The target is outer membrane protein A from Pseudoalteromonas: MKPLTYLLLIIVSVFSLNSYAKNHNQFAYYGLSLQQQNFKSLDFKASVVDENLGEYKYKSSDSGFGARILVGFQFNRFVAIEGGVSRFGVADFKVSEQSTDSKGKKTSTTKHKGEFETLAADLRLVGTLPINDKLFLKAQVGVIGWDNKMEQLIYQDSALATQKIDDRGTSVVSGLGIGYGISKSMALTLDYEKTEIAEIKTDTLSVSLLFRF

The starting design is a 94-residue minibinder: DGWGPMNREERRENQRFFIEIHVELLEKLKDSDEADDEALLVLAFAALPVPAGSDDIQDEVDELAEAVDAFEDGDGSVDDVIDAAKEVLDALAQ

Modelled complex:
Amino acid sequence: MKPLTYLLLIIVSVFSLNSYAKNHNQFAYYGLSLQQQNFKSLDFKASVVDENLGEYKYKSSDSGFGARILVGFQFNRFVAIEGGVSRFGVADFKVSEQSTDSKGKKTSTTKHKGEFETLAADLRLVGTLPINDKLFLKAQVGVIGWDNKMEQLIYQDSALATQKIDDRGTSVVSGLGIGYGISKSMALTLDYEKTEIAEIKTDTLSVSLLFRF
Amino acid sequence: DGWGPMNREERRENQRFFIEIHVELLEKLKDSDEADDEALLVLAFAALPVPAGSDDIQDEVDELAEAVDAFEDGDGSVDDVIDAAKEVLDALAQ
């Protein structure tokens, strides 16, 4: 519901902008992005868990693949405004217990697991700098509103357990990238972005396909 | 060529292409169990920016906007949006 509402607002805003401006350098665009997020220093464990893992094995990831849908309006050759909604890549953890049966065969059983899951909406100012007929550089800065859900591994009542943590906030997002005009209607971009989600510094590498009209 | 300025004919060609895609998607998805009314509504709204600012077909663009608003309000159908989008497509082809 909340991401859908933001997407509709962004679409309506672009409709209004495109209705007012008819300059040769002005256009609206849609885009789809595939993303890889890398979460710096993400730790699913509460402080006392390491001392109480015993014979359990802990494994986690700090990255995942995400997606973004975006809508934008280019005001001139150099400046655009862009909004989007995204689901970030999901990082996770597992806690397993290894056992050896009577034949010496090792097995592993998952006892606990959890995720670091983020939905977001953003609004960005985008600067573009044409290099030649097909290549352009880009830079962006904006605000990102995020909703994060996380399970944390805790030690409670002499046993490992998980607890859910919900957090919401806003952060600054910024990035640099390069674009390649495939045709008059399509461009491909590669962007590197930085933001902060639930106090975790987050880097995003994005490949985007843009369509303009 | 590339990502530079678009002339009127190039812009019109892109507009026709994207309106046609929206019509095809709405027609296929309106009878599908896989798409709910929220998905159809997003596709309908996404069609609006495509022909915006085309002064010579403003009547058709206005009728599409009215059809999308009616669909959102529950006073119209997705078929009405499709029909209005087809009128925009025909107008863009001339």

The site has two parts. One is a largely hydrophobic helix near the target's N terminus, including Leu4, Leu8, Val12 and Phe15. The other is a group of strands and loops bearing Phe27, Tyr30, Ser183 to Ala187, and Phe211 to Phe213. The binder's opening loop and first helix lie against the strands and loops, while its second helix follows the target helix and reaches Tyr30. All structures here are computed, and every rise, fall or lack of change in binding is likewise an estimate, not a measurement.

The starting design is the current lead, and the first candidate adds L48F and V50L to it. In the binder's second helix, Leu48 rests on target Phe15 and Val50 on target Phe213. Computed binding goes down sharply. Leu50 keeps Phe213 and gains a backbone hydrogen bond to target Asn18, but Phe48 finds no stable partner, and binder Pro49 loses several contacts with the target helix. The larger side chains may shift this segment, though neither can be blamed alone.

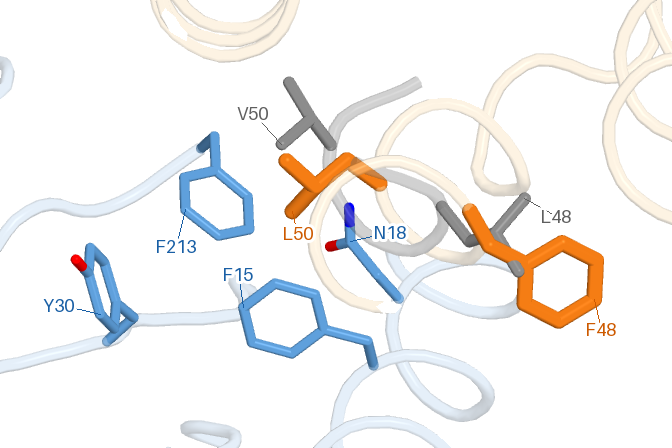
L48F and V50L near target Phe15, Asn18, Tyr30 and Phe213, with old side chains in gray, new ones in orange and target residues in blue. In every panel, a dashed line is a polar contact in that particular model; the text follows the consensus of the predictions, so the two can differ.

E38I replaces a second-helix glutamate that lies against target Leu4. Predicted affinity is much lower, and the binder cannot be placed reliably. Isoleucine might seem a natural partner for leucine, so the original contact does not explain the loss. Glutamate's charge or hydrogen bonding may matter here.

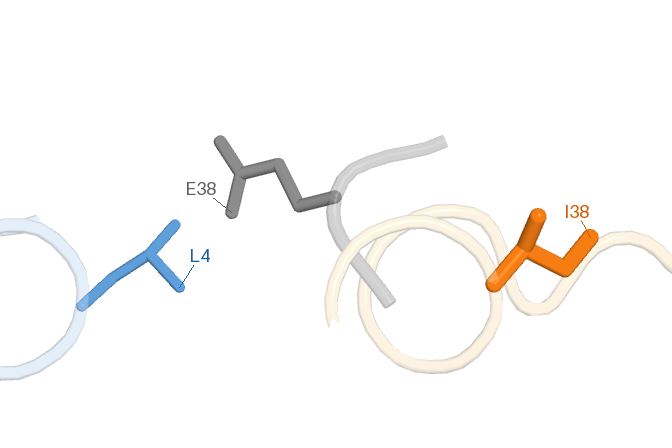
E38I beside target Leu4, overlaid on the earlier pose.

L48S changes only the leucine that meets target Phe15. Computed binding goes down. Ser48 merely grazes the ring, and binder Ala52 loses its own contact with it. A small polar side chain probably cannot cover this hydrophobic surface as leucine does.

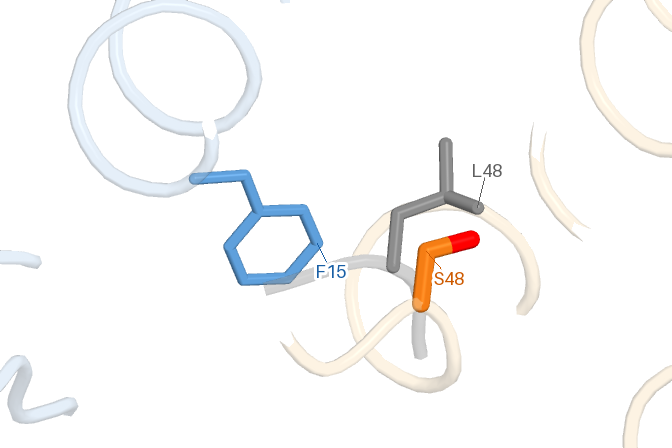
L48S beside target Phe15.

Next, R11L is paired with L48D. Arg11, in the binder's first helix, hydrogen-bonds to the backbone of target Gln26 and Phe213, while Leu48 covers target Phe15. The pair is predicted to be highly damaging, leaving no trustworthy model of the complex. Leucine's side chain cannot donate hydrogen bonds, and aspartate brings charge to a nonpolar patch, so either could be responsible.

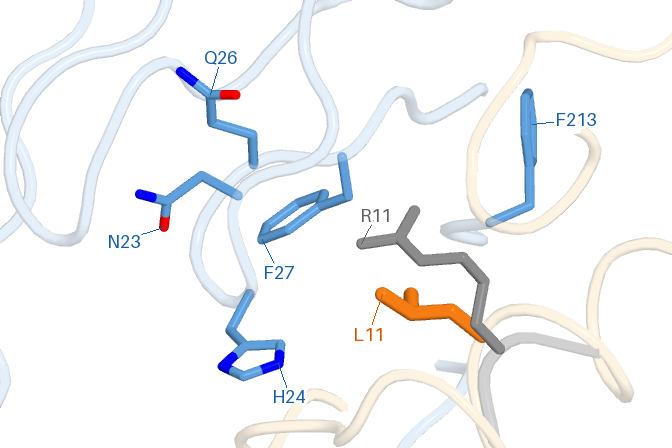
R11L near target Asn23, Gln26 and Phe213, superimposed on the earlier pose.

E13R and I19S alter two first-helix residues that have no lasting contact with the target. Predicted affinity is far lower, and the binding arrangement becomes uncertain. Interface contacts offer no explanation, although a charge reversal or the loss of a hydrophobic side chain could disturb the binder's own fold.

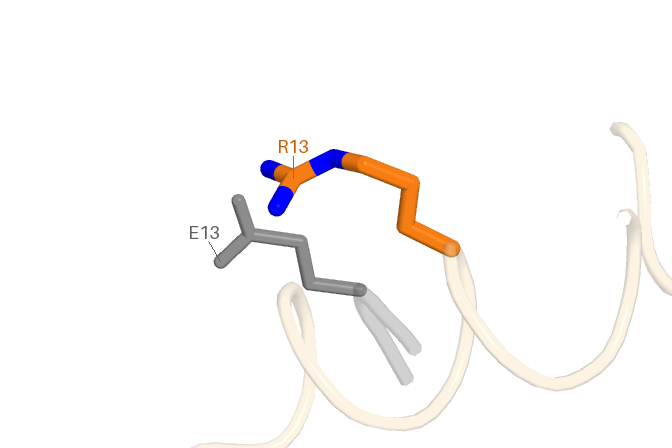
E13R, with no target residue close enough to show.

Another candidate combines G2A with R11P. Gly2, in the binder's opening loop, shares a backbone hydrogen bond with target Lys184, and Arg11 bonds to the target backbone at Gln26 and Phe213. Computed binding goes down steeply, with no dependable placement. Proline removes arginine's donors and may distort the helix, but alanine could also restrict the loop.

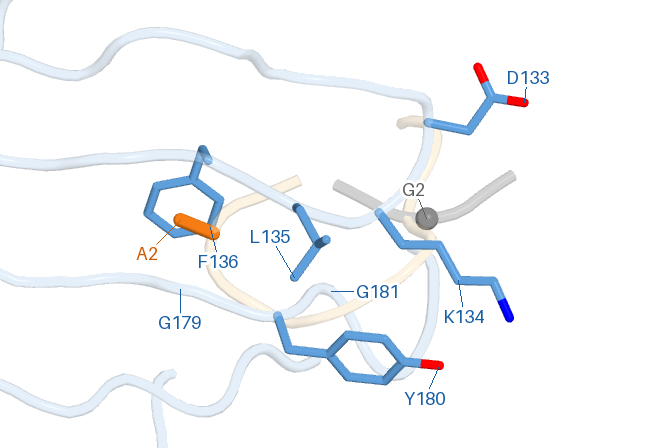
G2A near target Asp133, Lys134 and Phe136, overlaid on the earlier pose.

A46Y and P49V both fall in the second helix. Ala46 touches target Tyr30 and hydrogen-bonds to it through the backbone. Pro49 contacts target Ile11, Val14, Phe15 and Phe213, with a backbone bond to Asn18. The pair is predicted to be tolerated, with little change, and the current lead stays. Tyr46 meets target Tyr30 and Val71 and bonds to the backbone of Gly31 and Leu70, while Val49 touches only Ile11 and Tyr30. Gains at one position may offset losses at the other.

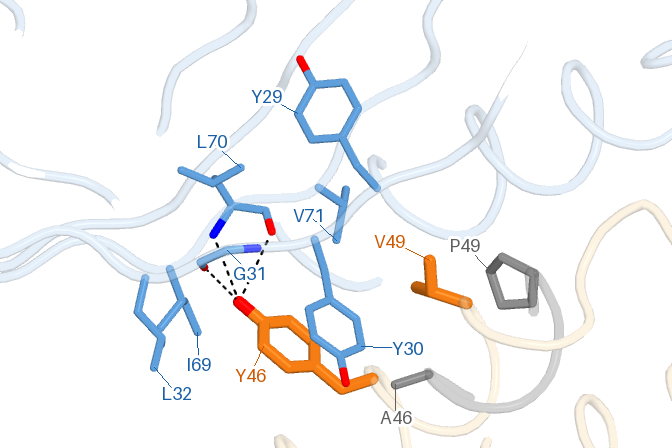
A46Y and P49V among target Tyr30, Gly31, Leu70 and Val71.

G4S comes with A47S. The backbone of binder Gly4 hydrogen-bonds to target Arg212, and Ala47 in the second helix only brushes target Tyr30. Predicted affinity is much lower, and the binder's position is left in doubt. The loop may need a backbone shape that favors glycine, although serine at 47 could also weaken the helix.

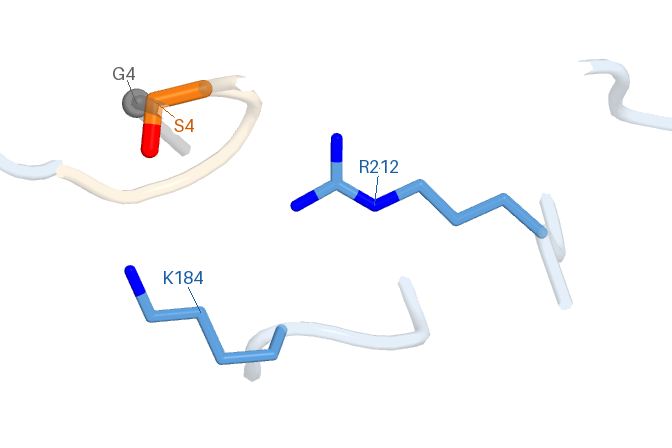
G4S near target Lys184 and Arg212.

P5L and F45W act on different parts of the site. The backbone of loop residue Pro5 bonds to target Lys184, while Phe45 in the second helix lies against target Leu8 and Val12. Together they are predicted to be very damaging, and no reliable complex emerges. Possible causes are a loop loosened without proline or an indole too bulky for its place.

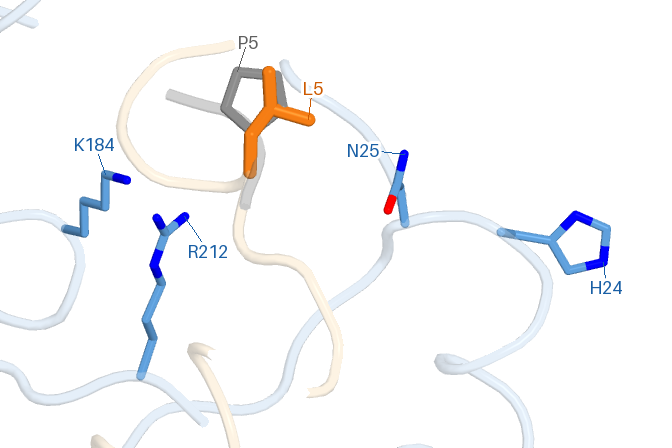
P5L near target His24, Lys184 and Arg212.

The next candidate carries N14Q and L48Y. Asn14, in the first helix, touches target Ser185 and bonds to the backbone of Arg212, and Leu48 sits on target Phe15. Computed binding goes down greatly. Gln14 now bonds to Ser185 instead of Arg212 and touches Phe213, while Tyr48 leaves Phe15 and just skims target Val12. As with Phe48, an aromatic ring seems unable to take over leucine's role, though the altered hydrogen bonds may contribute.

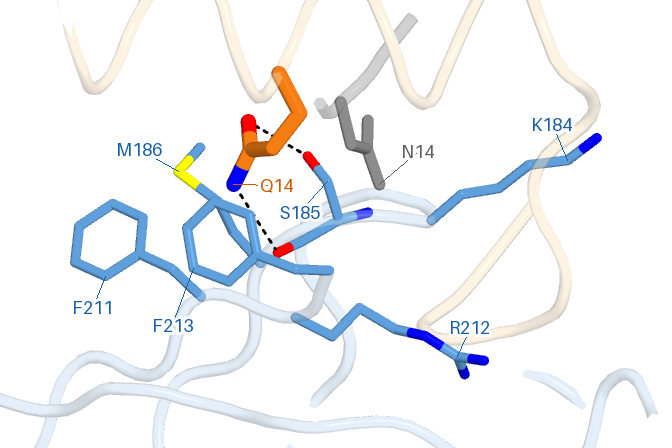
N14Q near target Ser185, Arg212 and Phe213.

P51A changes a second-helix proline that has no consistent target contact. Predicted affinity is higher, and this candidate becomes the current lead. Ala51 has no consistent contact either, but binder Pro49 now reaches target Tyr30, binder Val61 meets target Phe15, and binder Arg11 gains a bond to the backbone of target Asn23. Alanine restores a backbone NH, which plausibly lets the helix settle into a better fit.

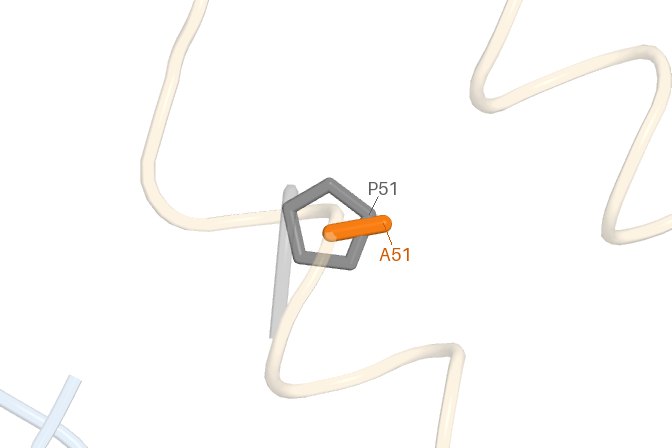
P51A, with no target residue near enough to draw.

With Ala51 in place, R11H and F45Y are tried together. Binder Arg11 bonds to the backbone of target Asn23, Gln26 and Phe213, and binder Phe45 contacts target Leu8 and Val12. Computed binding goes down substantially. Tyr45 keeps both partners, whereas His11 loses the hydrogen bonds and hardly reaches Phe213. Histidine's shorter reach is a likely cause, but a new hydroxyl beside hydrophobic residues may also carry a cost.

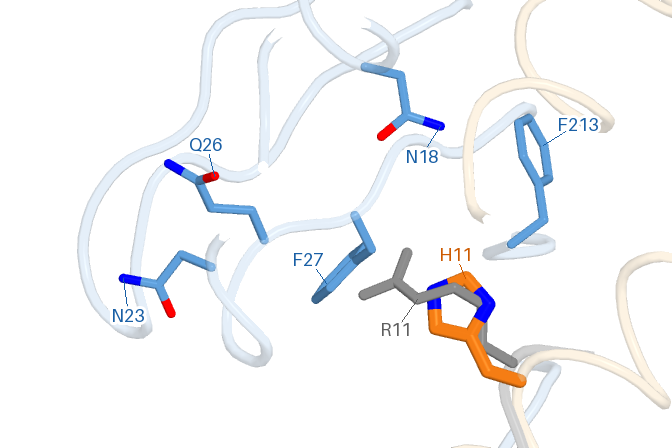
R11H near target Asn23, Gln26 and Phe213.

W3D and P5I both alter the opening loop. Trp3 nestles against target Phe27, Phe136, Met186, Ala187 and Arg212, with backbone bonds to Asp133 and Arg212. Pro5 touches target His24 and bonds through its backbone to Lys184. Predicted affinity is far lower, and the pose becomes unreliable. A small charged group probably suits this largely nonpolar patch poorly, and losing proline may add to the harm.

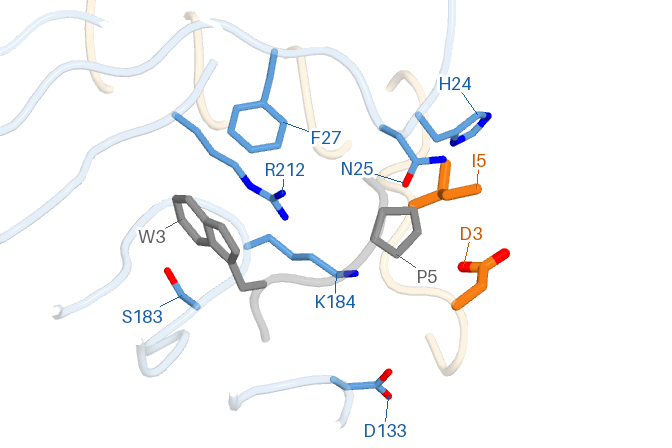
W3D and P5I near target His24, Phe27, Lys184 and Arg212, overlaid on the earlier pose.

In the first helix, E10A and F18L replace residues that contact target Lys184 and Phe211, respectively. The combination is predicted to be strongly damaging, with no convincing placement. It removes both a negative charge beside a lysine and a contact between aromatic rings, and their effects cannot be separated.

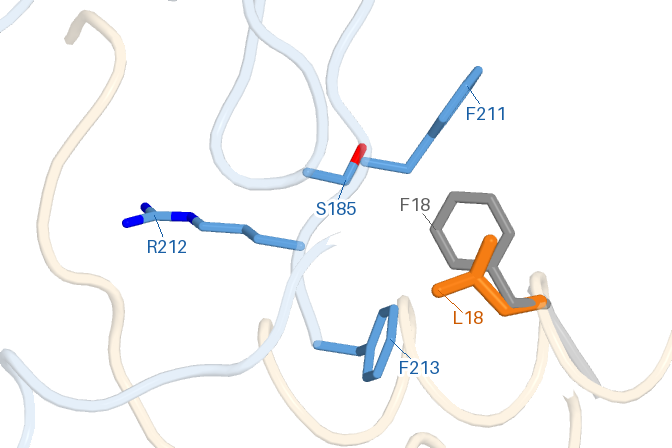
F18L near target Phe211 and Phe213, superimposed on the earlier pose.

H22L is combined with E38K. Binder His22, in the first helix, lightly touches target Tyr30, and binder Glu38 lies on target Leu4. Computed binding goes down sharply, and the complex is poorly defined. Leucine removes a ring next to Tyr30, while lysine reverses the charge at 38. Either change could account for the drop.

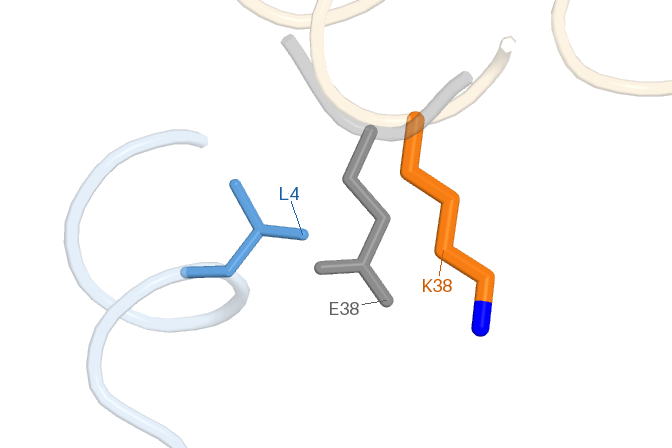
E38K beside target Leu4, overlaid on the earlier pose.

W3Y and H22F exchange one ring for another at each position. Binder Trp3 occupies the patch around target Phe27 and Met186, and binder His22 only just meets target Tyr30. The pair is predicted to be advantageous and joins Ala51 in the current lead. Phe22 makes full contact with Tyr30. Tyr3 keeps most of tryptophan's partners, trades target Phe136 for Ser185, and forms a backbone bond with Ser183, while binder Gly4 gains one with target Lys184. Better aromatic packing, a reseated loop or both could explain the gain.

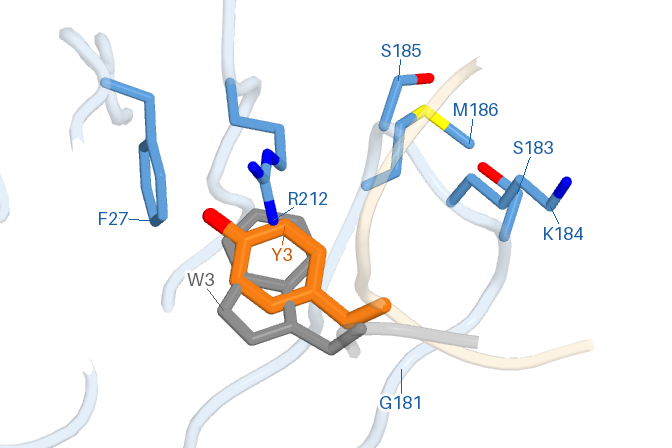
W3Y among target Phe27, Ser183, Met186 and Arg212.

F22L then changes just the binder phenylalanine lying against target Tyr30. Predicted affinity is much lower, and the binder has no well-defined position. Since leucine is also hydrophobic, the result suggests that a flat ring matters here, consistent with the earlier Leu22 candidate.

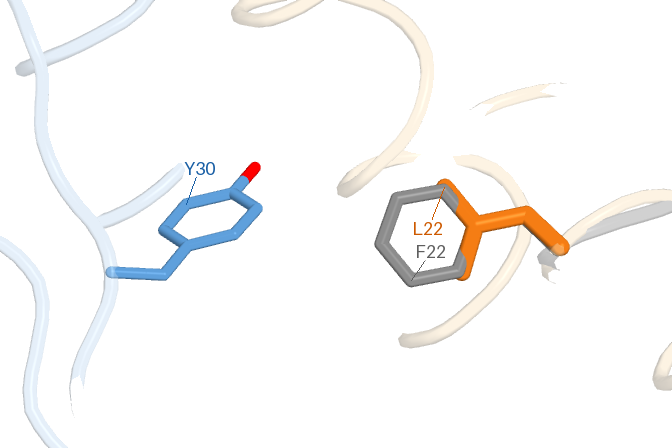
F22L beside target Tyr30, superimposed on the earlier pose.

The best design overall carries W3Y, H22F and P51A. Its predicted affinity is far higher than that of the start, and its interface is modelled with confidence: DGYGPMNREERRENQRFFIEIFVELLEKLKDSDEADDEALLVLAFAALPVAAGSDDIQDEVDELAEAVDAFEDGDGSVDDVIDAAKEVLDALAQ

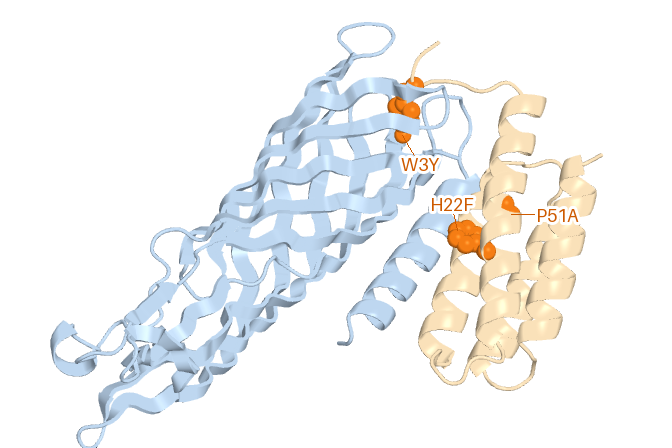
The final complex, with the target in pale blue, the binder in pale orange and side chains that differ from the start as orange spheres.

On the target's strands and loops, the predictions favor aromatic binder residues: Tyr3 against Phe27 and Met186, Phe18 against Phe211 and Phe213, and Phe22 against Tyr30. Polar contacts surround them, with the backbone of binder Gly4 bonding to target Lys184 and Arg212, binder Glu10 forming a salt bridge with Lys184, and binder Asn14 bonding to the Arg212 backbone. Support for most of these positions comes from paired mutations, so their individual importance is uncertain.

Along the target helix, the predictions favor moderately sized hydrophobic side chains, with binder Val42 and Phe45 covering Leu8 and binder Leu48 and Pro49 covering Phe15. Binder Glu38 is a polar exception, hydrogen-bonding to target Thr5 in the final model. Alanine is preferred to proline at binder position 51, even without a steady contact of its own.

The clearest things to avoid are isoleucine at binder position 38, serine at 48 and leucine at 22, each of which lowers computed binding by itself. Aromatic or charged residues at 48, aspartate at 3 and replacements for Arg11 also fare poorly in the predictions, though each is tested only alongside another mutation.